A phenylalanine on a helix, flanked by leucines and valines, marked the middle of the site on this target, an ABM domain-containing protein from Nectriaceae. Around that hydrophobic patch lay a lysine, an aspartate-bearing loop and a strand with accessible backbone. Every structure and every verdict on binding here came from calculation rather than experiment.

The target sequence was: MPVTEFALLQLKPVYSKADFIEILRESLAIQDQWVREHQPHLLQDKPYDKLSAFYVQISDSPCLLINATWDTPEGHGEWLQSAENKSVFAKLAEYVADVSDSVVVFHMEPAAGSEAELRGDIFTQELSFSVCRISVNASQKESLLEKYRSIEAQARIANPNSRVWAGWRIEKDGDAEELVIFWSQGVLDTQLDGLLSIPDAEHELRQFQNVE

The starting design, a 93-residue minibinder, was: MNKKELKEIYKEFLADDYDDPTDEQLEVLAAILGIKKTDDGMYYYDDEEYTREEFKKEFKKHQHPFRVRFRIVFSARGFSPDDDDDDDFRRRR

Here is the predicted structure of the unmutated complex.
Amino acid sequence: MPVTEFALLQLKPVYSKADFIEILRESLAIQDQWVREHQPHLLQDKPYDKLSAFYVQISDSPCLLINATWDTPEGHGEWLQSAENKSVFAKLAEYVADVSDSVVVFHMEPAAGSEAELRGDIFTQELSFSVCRISVNASQKESLLEKYRSIEAQARIANPNSRVWAGWRIEKDGDAEELVIFWSQGVLDTQLDGLLSIPDAEHELRQFQNVE
Amino acid sequence: MNKKELKEIYKEFLADDYDDPTDEQLEVLAAILGIKKTDDGMYYYDDEEYTREEFKKEFKKHQHPFRVRFRIVFSARGFSPDDDDDDDFRRRR
Repeated sequence: MPVTEFALLQLKPVYSKADFIEILRESLAIQDQWVREHQPHLLQDKPYDKLSAFYVQISDSPCLLINATWDTPEGHGEWLQSAENKSVFAKLAEYVADVSDSVVVFHMEPAAGSEAELRGDIFTQELSFSVCRISVNASQKESLLEKYRSIEAQARIANPNSRVWAGWRIEKDGDAEELVIFWSQGVLDTQLDGLLSIPDAEHELRQFQNVE
Repeated sequence: MNKKELKEIYKEFLADDYDDPTDEQLEVLAAILGIKKTDDGMYYYDDEEYTREEFKKEFKKHQHPFRVRFRIVFSARGFSPDDDDDDDFRRRR
């Protein structure tokens, strides 16, 4: 079953955005070549899309968000250990903050009611979009899902073209469950309070834009 | 190497007061980063062969990129630097 990569990298507070974008473009080209050689089926029937999409957080202390679809977490691991990834990352790492929690990488499976996988290009035409990570105890997983589905249904009634997607983090850390929700600007804004007020839940809310 | 041992190496390597890796840590770091060790005990990196001591100098020279790449590889495997045995659901990432 395909999985969606969620990679969140804290950027240094000061950097050349123009130079960074050039490195991201080079990275995509190198990854595309590697995928064509080693996992060509991932690009099949995608005449113009790259495997990965890059987004930058709208913040004074921005993160880079990377989304990509892989067959398995292990398939993504093959790329992470390649010589090509090593060459790309020698340049990219200079933009990443040197703190212990500067990097979050995991994979997601679609939550019930979401599309099969989050495609990297789904939000590229948006001015901005939001991402919320919500961590709950495993006993609250079904309750969180039911709240999300209710809110998603309300959003689709109000605007049938709403872009909303949610996925469950696959890599478990103890008995916590993490739901990651993506939505177009303005779609869930008024309904979010119900999701963010769950007792003993933790959440992160970030806003992103396409890298151009 | 088991998951517990890898987690300890991960925590030690990311510590702010980290200095030089032990021989055992260097072996694990090199393996995780895809850096090959030749049959005669040299480290193959950037199309060059290095002795252990020469490679430790290269590692220090490029420490930031190596640490970032290490964080990425370990995070993708489900490790967290702040993970503990009590697994508080308030601990995320």

The binder laid its third helix across that phenylalanine, target F89. Binder V68 and I72 covered the patch, R67 and R71 formed salt bridges with target D98, and S75 hydrogen-bonded to the backbone of target V105. A script chose the mutations, all in the binder, and each mutant was made from and compared with the incumbent, the best design so far.

The first mutant, R92L, replaced an arginine in the binder's tail that rested against target H203. It was predicted to be harmless, but offered no gain and was not kept. The leucine found no lasting partner, which suggested that the old contact contributed little.

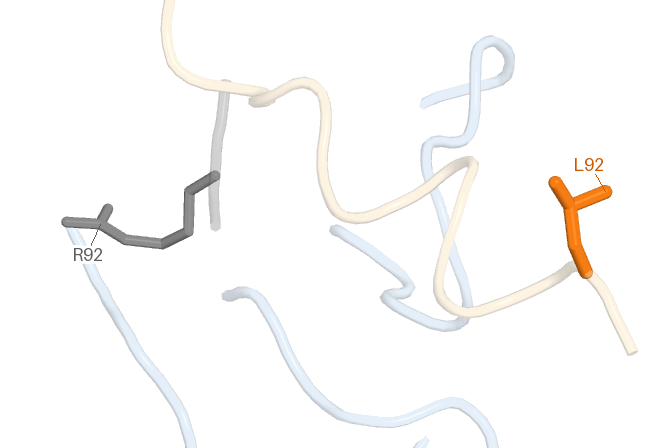
R92L is shown with the old binder laid onto the new pose, the old side chain gray and the new one orange; target residues, blue in close-ups, are too distant to appear here. These views use one predicted model apiece and draw its polar contacts as dashes; the text counts only contacts that most of the models share.

R67F and R93Q changed an arginine paired with target D98 and a tail arginine with no regular partner. The calculation strongly disfavored the pair. The binder could no longer be placed reliably, so there were no new contacts to read. Losing the salt bridge was a plausible cause, although the two mutations were not separated.

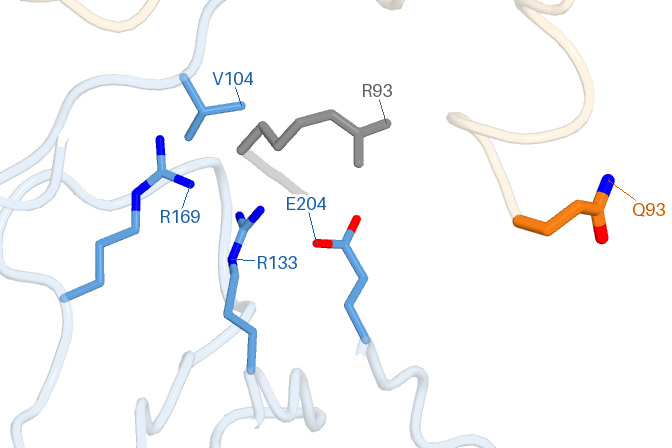
R93Q is shown on the earlier design's pose, with target V104, R133, R169 and E204.

Next came H64W, D83L and D87H. Binder H64 lay against target K12 and D98 and hydrogen-bonded to the backbone of target A93 and V96; binder D83 sat near the like charge of target D173, and binder D87 was free. This mutant was predicted to be harmful, and its position was uncertain. Tryptophan, bulkier and with a single ring nitrogen, may have been unable to reproduce the histidine's hydrogen bonds, but the loop mutations could have shared the blame.

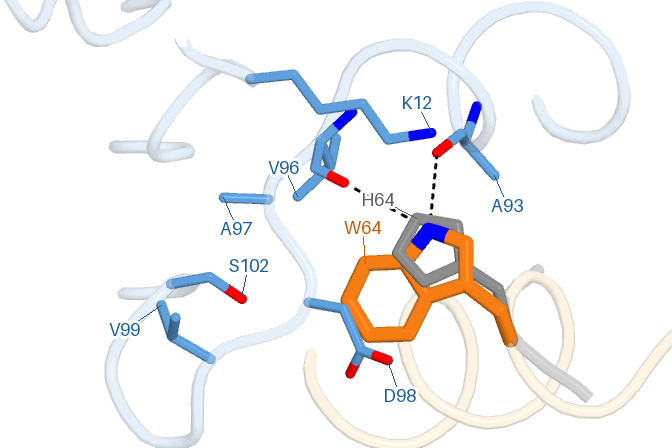
H64W is shown among target residues including K12, A93, V96 and D98.

R69D arrived with two tail mutations, F89Y and R92M. Binder R69 had leaned on target K86 and F89 and bonded to the backbone of target L80. The binder's own F89 had no settled contact, and its R92 touched target H203. Together they were predicted to diminish binding sharply, and no dependable pose emerged. A carboxylate would be costly to dehydrate beside the hydrophobic patch, making R69D a suspect, though an unproven one.

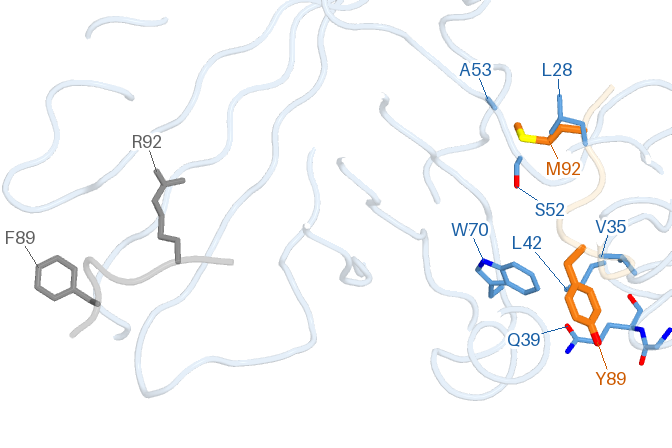
Binder F89Y and R92M are overlaid on the earlier pose, with target residues including L28, H38, L42 and W70.

In I35V with R90L, the isoleucine had only grazed target K86, while the arginine had made a salt bridge to target E202. The result was heavily disfavored by the calculation, which could not settle on a placement. Either the lost charge pair or the shorter side chain at binder position 35 might have been responsible.

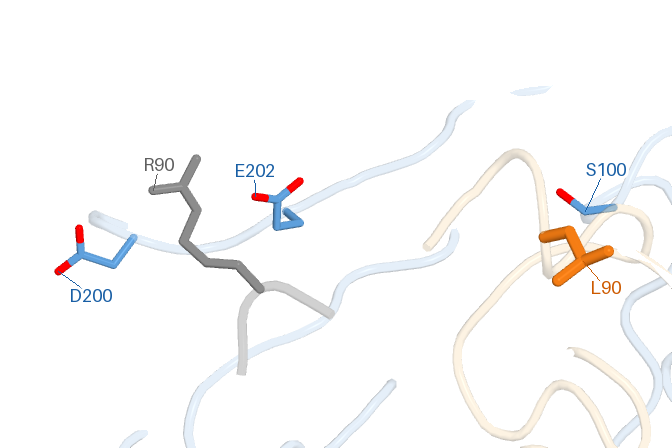
R90L is superimposed on the earlier pose beside target S100, D200 and E202.

I32Y, S80F and D83K altered the periphery. Binder I32 brushed target Q81, and binder S80 and D83 were both near target D173. The combination was predicted to be very harmful, leaving the starting design as the incumbent. With no trustworthy model of the complex, the cause stayed unclear; any relief of charge repulsion may have been outweighed by the added aromatic bulk.

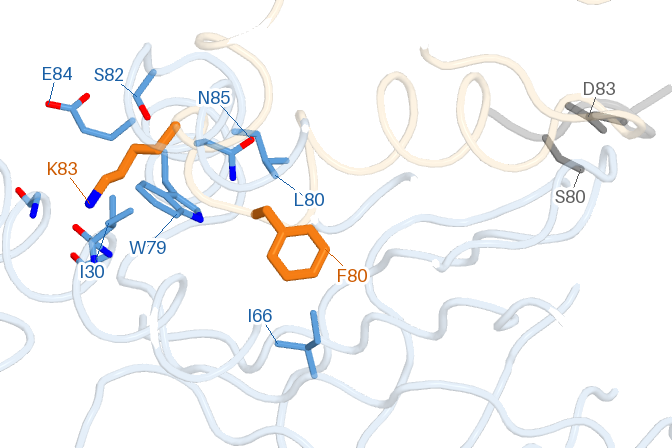
S80F and D83K are laid onto the earlier pose, with target residues including W34, W79, L80 and E84.

P65A and V68I both fell in the third helix. The proline lightly touched target F89, A93 and E94, and the valine sat on target F89, A93 and V96. This mutant was predicted to boost binding and became the incumbent. Binder A65 remained marginal, while I68 fitted against target F89, V96 and D98. Nearby, binder R67 gained packing with target D98, and binder I72 reached target L9. The larger side chain may have filled the patch better, and alanine may have steadied the helix, but neither could be credited alone.

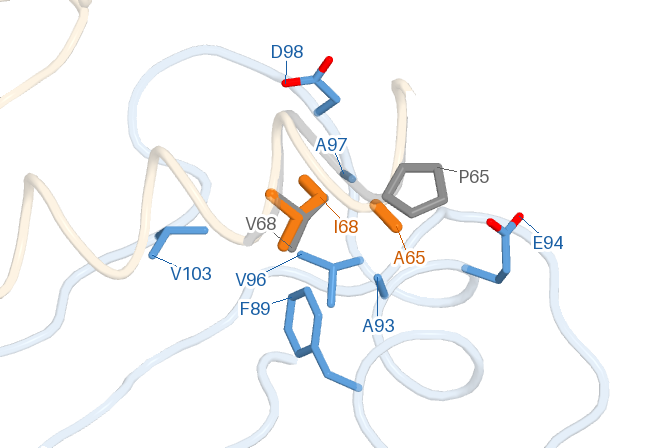
V68I and P65A are shown with target residues including F89, A93, V96 and D98.

On that background, R71K was paired with R92L. Binder R71 bridged to target D98, bonded to the backbone of target V99 and lay on target V103; binder R92 now paired with target D173. The calculation was indifferent, so the incumbent stood. Lysine preserved the arginine's interactions and added a hydrogen bond to target S102, while the leucine met target S135. Either long cation apparently suited the D98 loop.

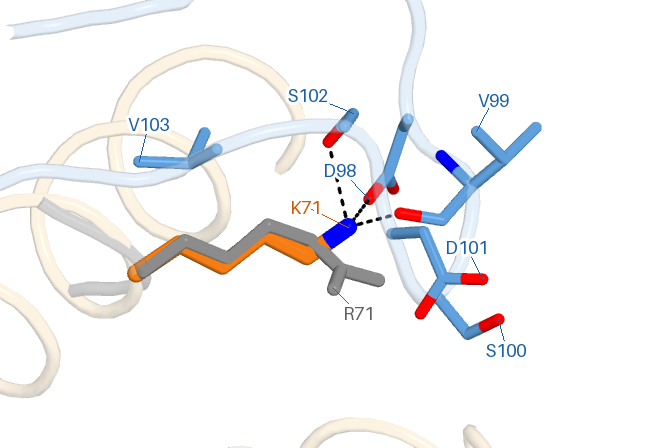
R71K is shown beside the target segment from D98 to V103.

V73I enlarged a third-helix valine that had no consistent contact with the target. Predicted binding hardly moved, and the mutation was set aside. The isoleucine made no stable contact either, so its extra carbon presumably had nothing to bury against.

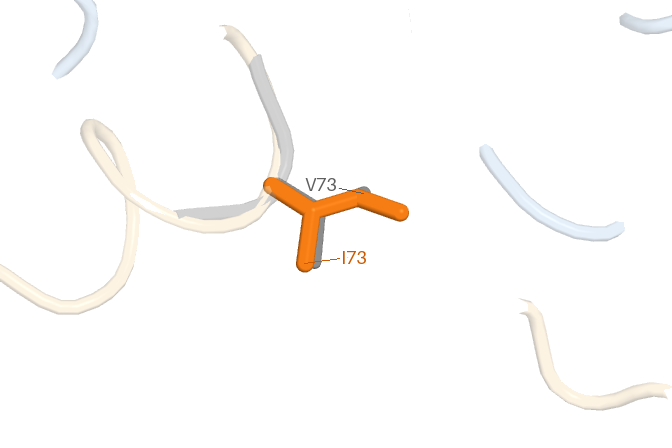
V73I is shown with no target residue near enough to draw.

R69L replaced an arginine that, in the incumbent, touched target F89 and hydrogen-bonded to target N85 and the L80 backbone. It was favored by the calculation and carried forward. Leucine gave up the hydrogen bonds but stayed on target F89, while binder I68 gained contact with target A93 and binder V73 with target L80. Removing a long, charged side chain near target K86 may have let the helix settle more closely.

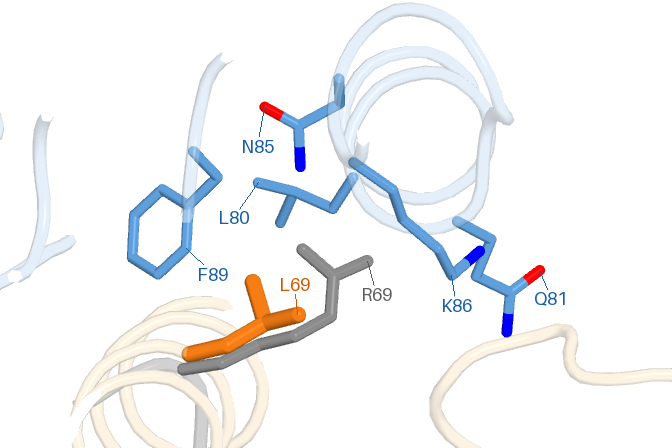
R69L is shown with target L80, Q81, N85, K86 and F89.

L69S then traded that leucine, lying against target F89, for a small polar residue. The swap was predicted to be harmless, though leucine remained in the incumbent. Serine only skimmed the ring, and binder H64 picked up packing against target K12. The earlier gain therefore seemed to owe more to removing arginine than to leucine's own contact.

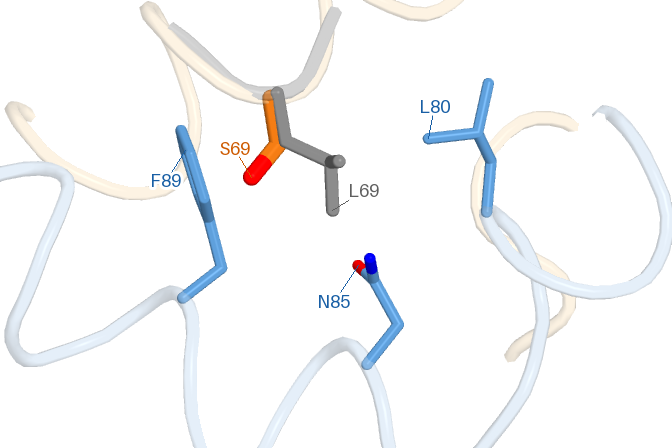
L69S is shown near target L80, N85 and F89.

V73I returned alongside R92L and R93N. Binder V73 now rested on target L80, binder R92 scarcely reached target D101, and binder R93 had no fixed partner. The trio was predicted to be helpful, and all three were kept. The isoleucine lay on target L80, neither tail residue held a contact, and binder D82 no longer sat near the like charge of target D101. Isoleucine may have paid off once it had a surface within reach, but a rearranged tail was also a possible explanation.

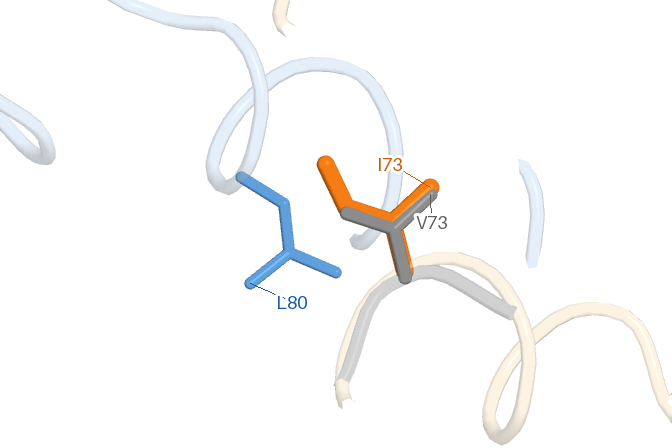
V73I is shown next to target L80.

I35V and R71Y changed an isoleucine that by now pressed on target K86 and the arginine engaging target D98, V99 and V103. This pair was predicted to diminish binding. Valine lost touch with the lysine. Tyrosine lay against target S100 and V103 without the salt bridge or backbone hydrogen bond, and binder R67 and I68 lost their packing against target D98. An aromatic ring was probably a poor substitute for the cation, although I35V had now appeared in two disfavored mutants.

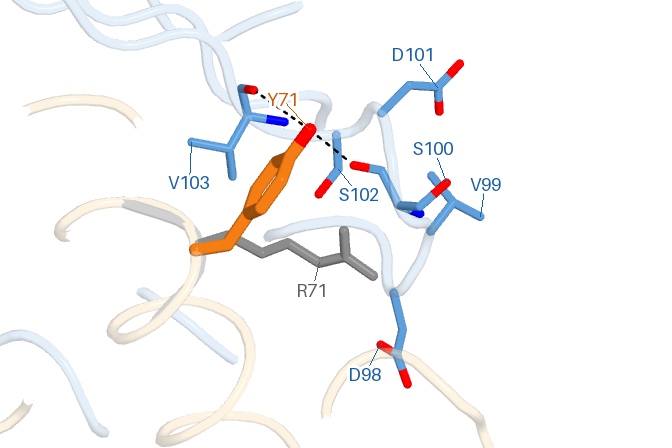
R71Y is shown with target residues including D98, V99, S100 and V103.

I72T, made with D88L, altered a residue nestled among target L9, L80, F89, V103 and V105; binder D88 had no persistent contact. The calculation neither favored nor disfavored the mutant, and it was not adopted. Threonine retained only target L80, and the leucine found nothing to hold. The contacts did not explain why so much packing could go at no apparent cost.

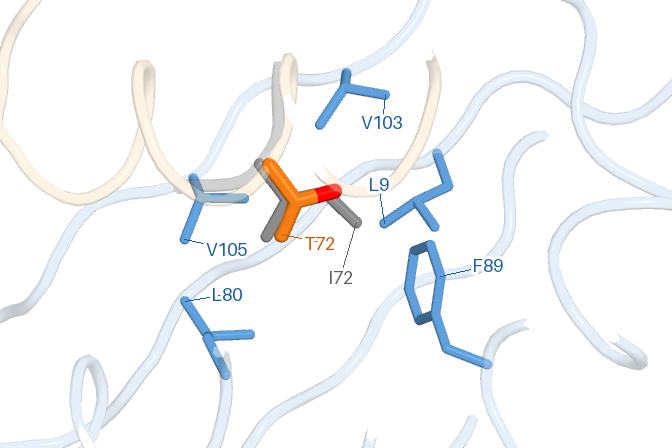
I72T is shown amid target L9, L80, F89, V103 and V105.

R71K was then tried alone, at the arginine linking target D98, V99 and V103. It was predicted to be harmless, with no advantage to displace the incumbent. Lysine again kept the salt bridge, backbone bond and packing while reaching target S102, supporting the idea that charge and reach mattered more than the particular head group.

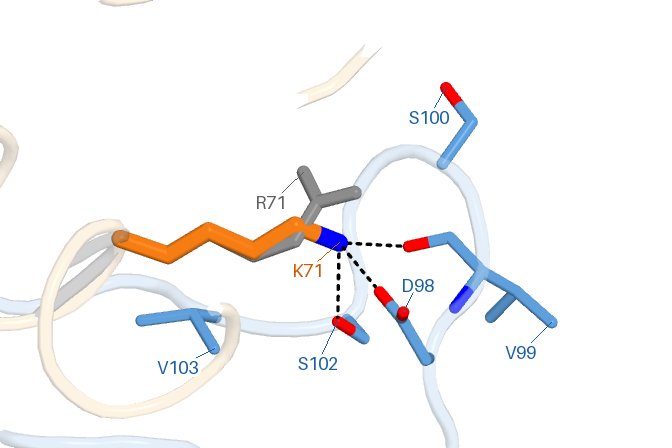
R71K is shown with target D98, V99, S100, S102 and V103.

D20K and S75K introduced two lysines. Binder D20 was a loop residue without a target partner, whereas binder S75 touched target V105 and bonded to its backbone. The calculation favored this mutant, which took over as the incumbent. Binder K75 lay along target V103 and hydrogen-bonded to its backbone instead. Binder A76 left target V105, but target K86 gained a hydrogen bond from the binder's G34 backbone and packing from its L69. Lysine's longer reach may have reseated the helix, though binder K20, still out of contact, could have contributed through overall charge.

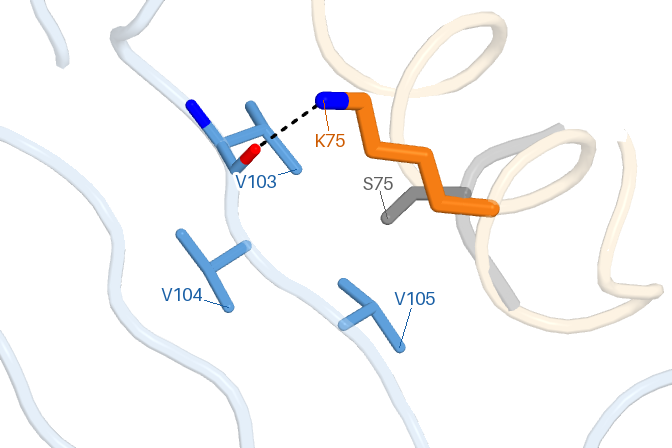
S75K is shown along target V103, V104 and V105.

L26Y, R71K and R77Y came together. Binder L26 had no regular target contact, binder R71 engaged target D98, V103 and now the S100 backbone, and binder R77 just reached target Q81. The set was predicted to be harmful. Binder Y26 stayed out of contact and K71 made its familiar interactions, while Y77 lay on target E74, G77 and Q81, hydrogen-bonding to the glutamine. Meanwhile binder I35, H64 and K75 lost packing with target K86, A93 and V103, respectively. The new contacts at the rim may have come at the expense of the established fit.

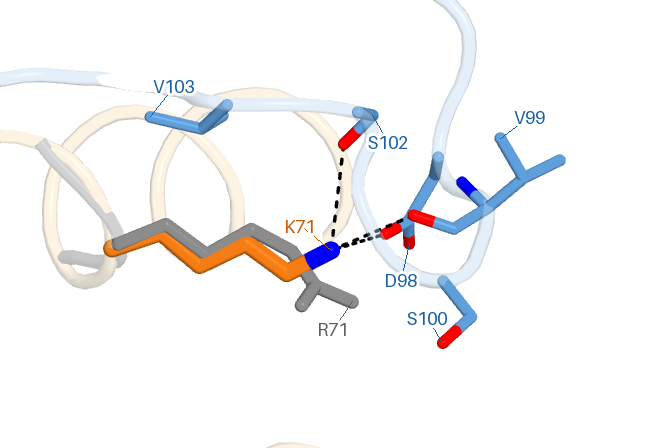
R71K is drawn against target D98, V99, S100, S102 and V103.

R77Y by itself replaced the arginine that glanced off target Q81. It was disfavored by the calculation and discarded. The tyrosine again met target E74 and G77 and bonded to target Q81; binder R71 gained a hydrogen bond to target S102, but binder I68 lost contact with target D98. This mutation could thus have accounted for the preceding loss, perhaps by shifting the helix or removing a positive charge near target E74.

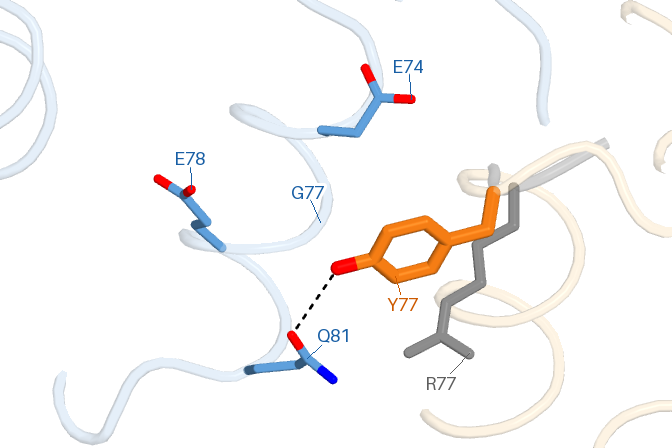
R77Y is shown with target E74, G77, E78 and Q81.

The best design overall was the one that emerged from D20K and S75K, and it also carried P65A, V68I, R69L, V73I, R92L and R93N. It was predicted to bind far better than the start, with a confidently modelled interface.

Its sequence was: MNKKELKEIYKEFLADDYDKPTDEQLEVLAAILGIKKTDDGMYYYDDEEYTREEFKKEFKKHQHAFRILFRIIFKARGFSPDDDDDDDFRRLN

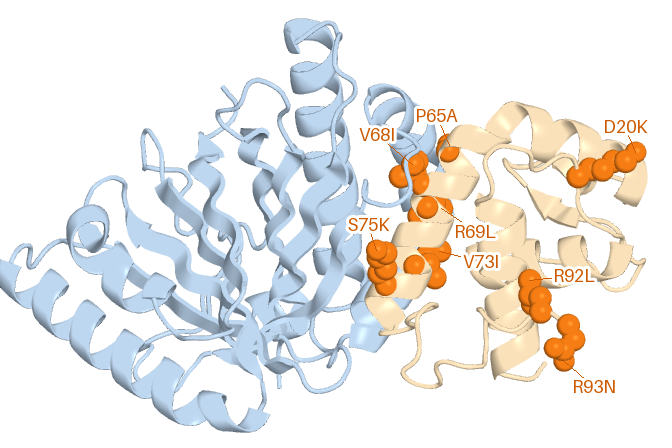
The whole final complex is shown with the target pale blue, the binder pale orange and the side chains that differ from the start as orange spheres.

What the predictions favored against this target was a helix with a hydrophobic middle and polar anchors on either side. Binder I68, L69, I72 and I73 covered the patch around target L80, F89, V96 and V103. Aliphatic side chains suited that face, although serine was tolerated at position 69, as was threonine at 72 in a double mutant. Binder H64 bonded to the backbone of target A93 and V96, binder R67 and a long cation at 71, either arginine or lysine, paired with target D98, and binder K75 reached the backbone of target V103. Alongside the helix, the backbone of binder residues 31 to 34 bonded to target Q81 and K86, with binder I35 and Y45 packed against that lysine.

The predictions argued against tyrosine at binder position 77 and against retaining arginine at 69. Less certainly, because those mutations came with others, they discouraged aromatics at 64, 67 and 71, aspartate at 69 and valine at 35. The loops and tail offered no isolated gain, and several mutants that altered them fared very badly. The designs the calculation preferred kept the D98 salt bridges and fitted closely around target F89.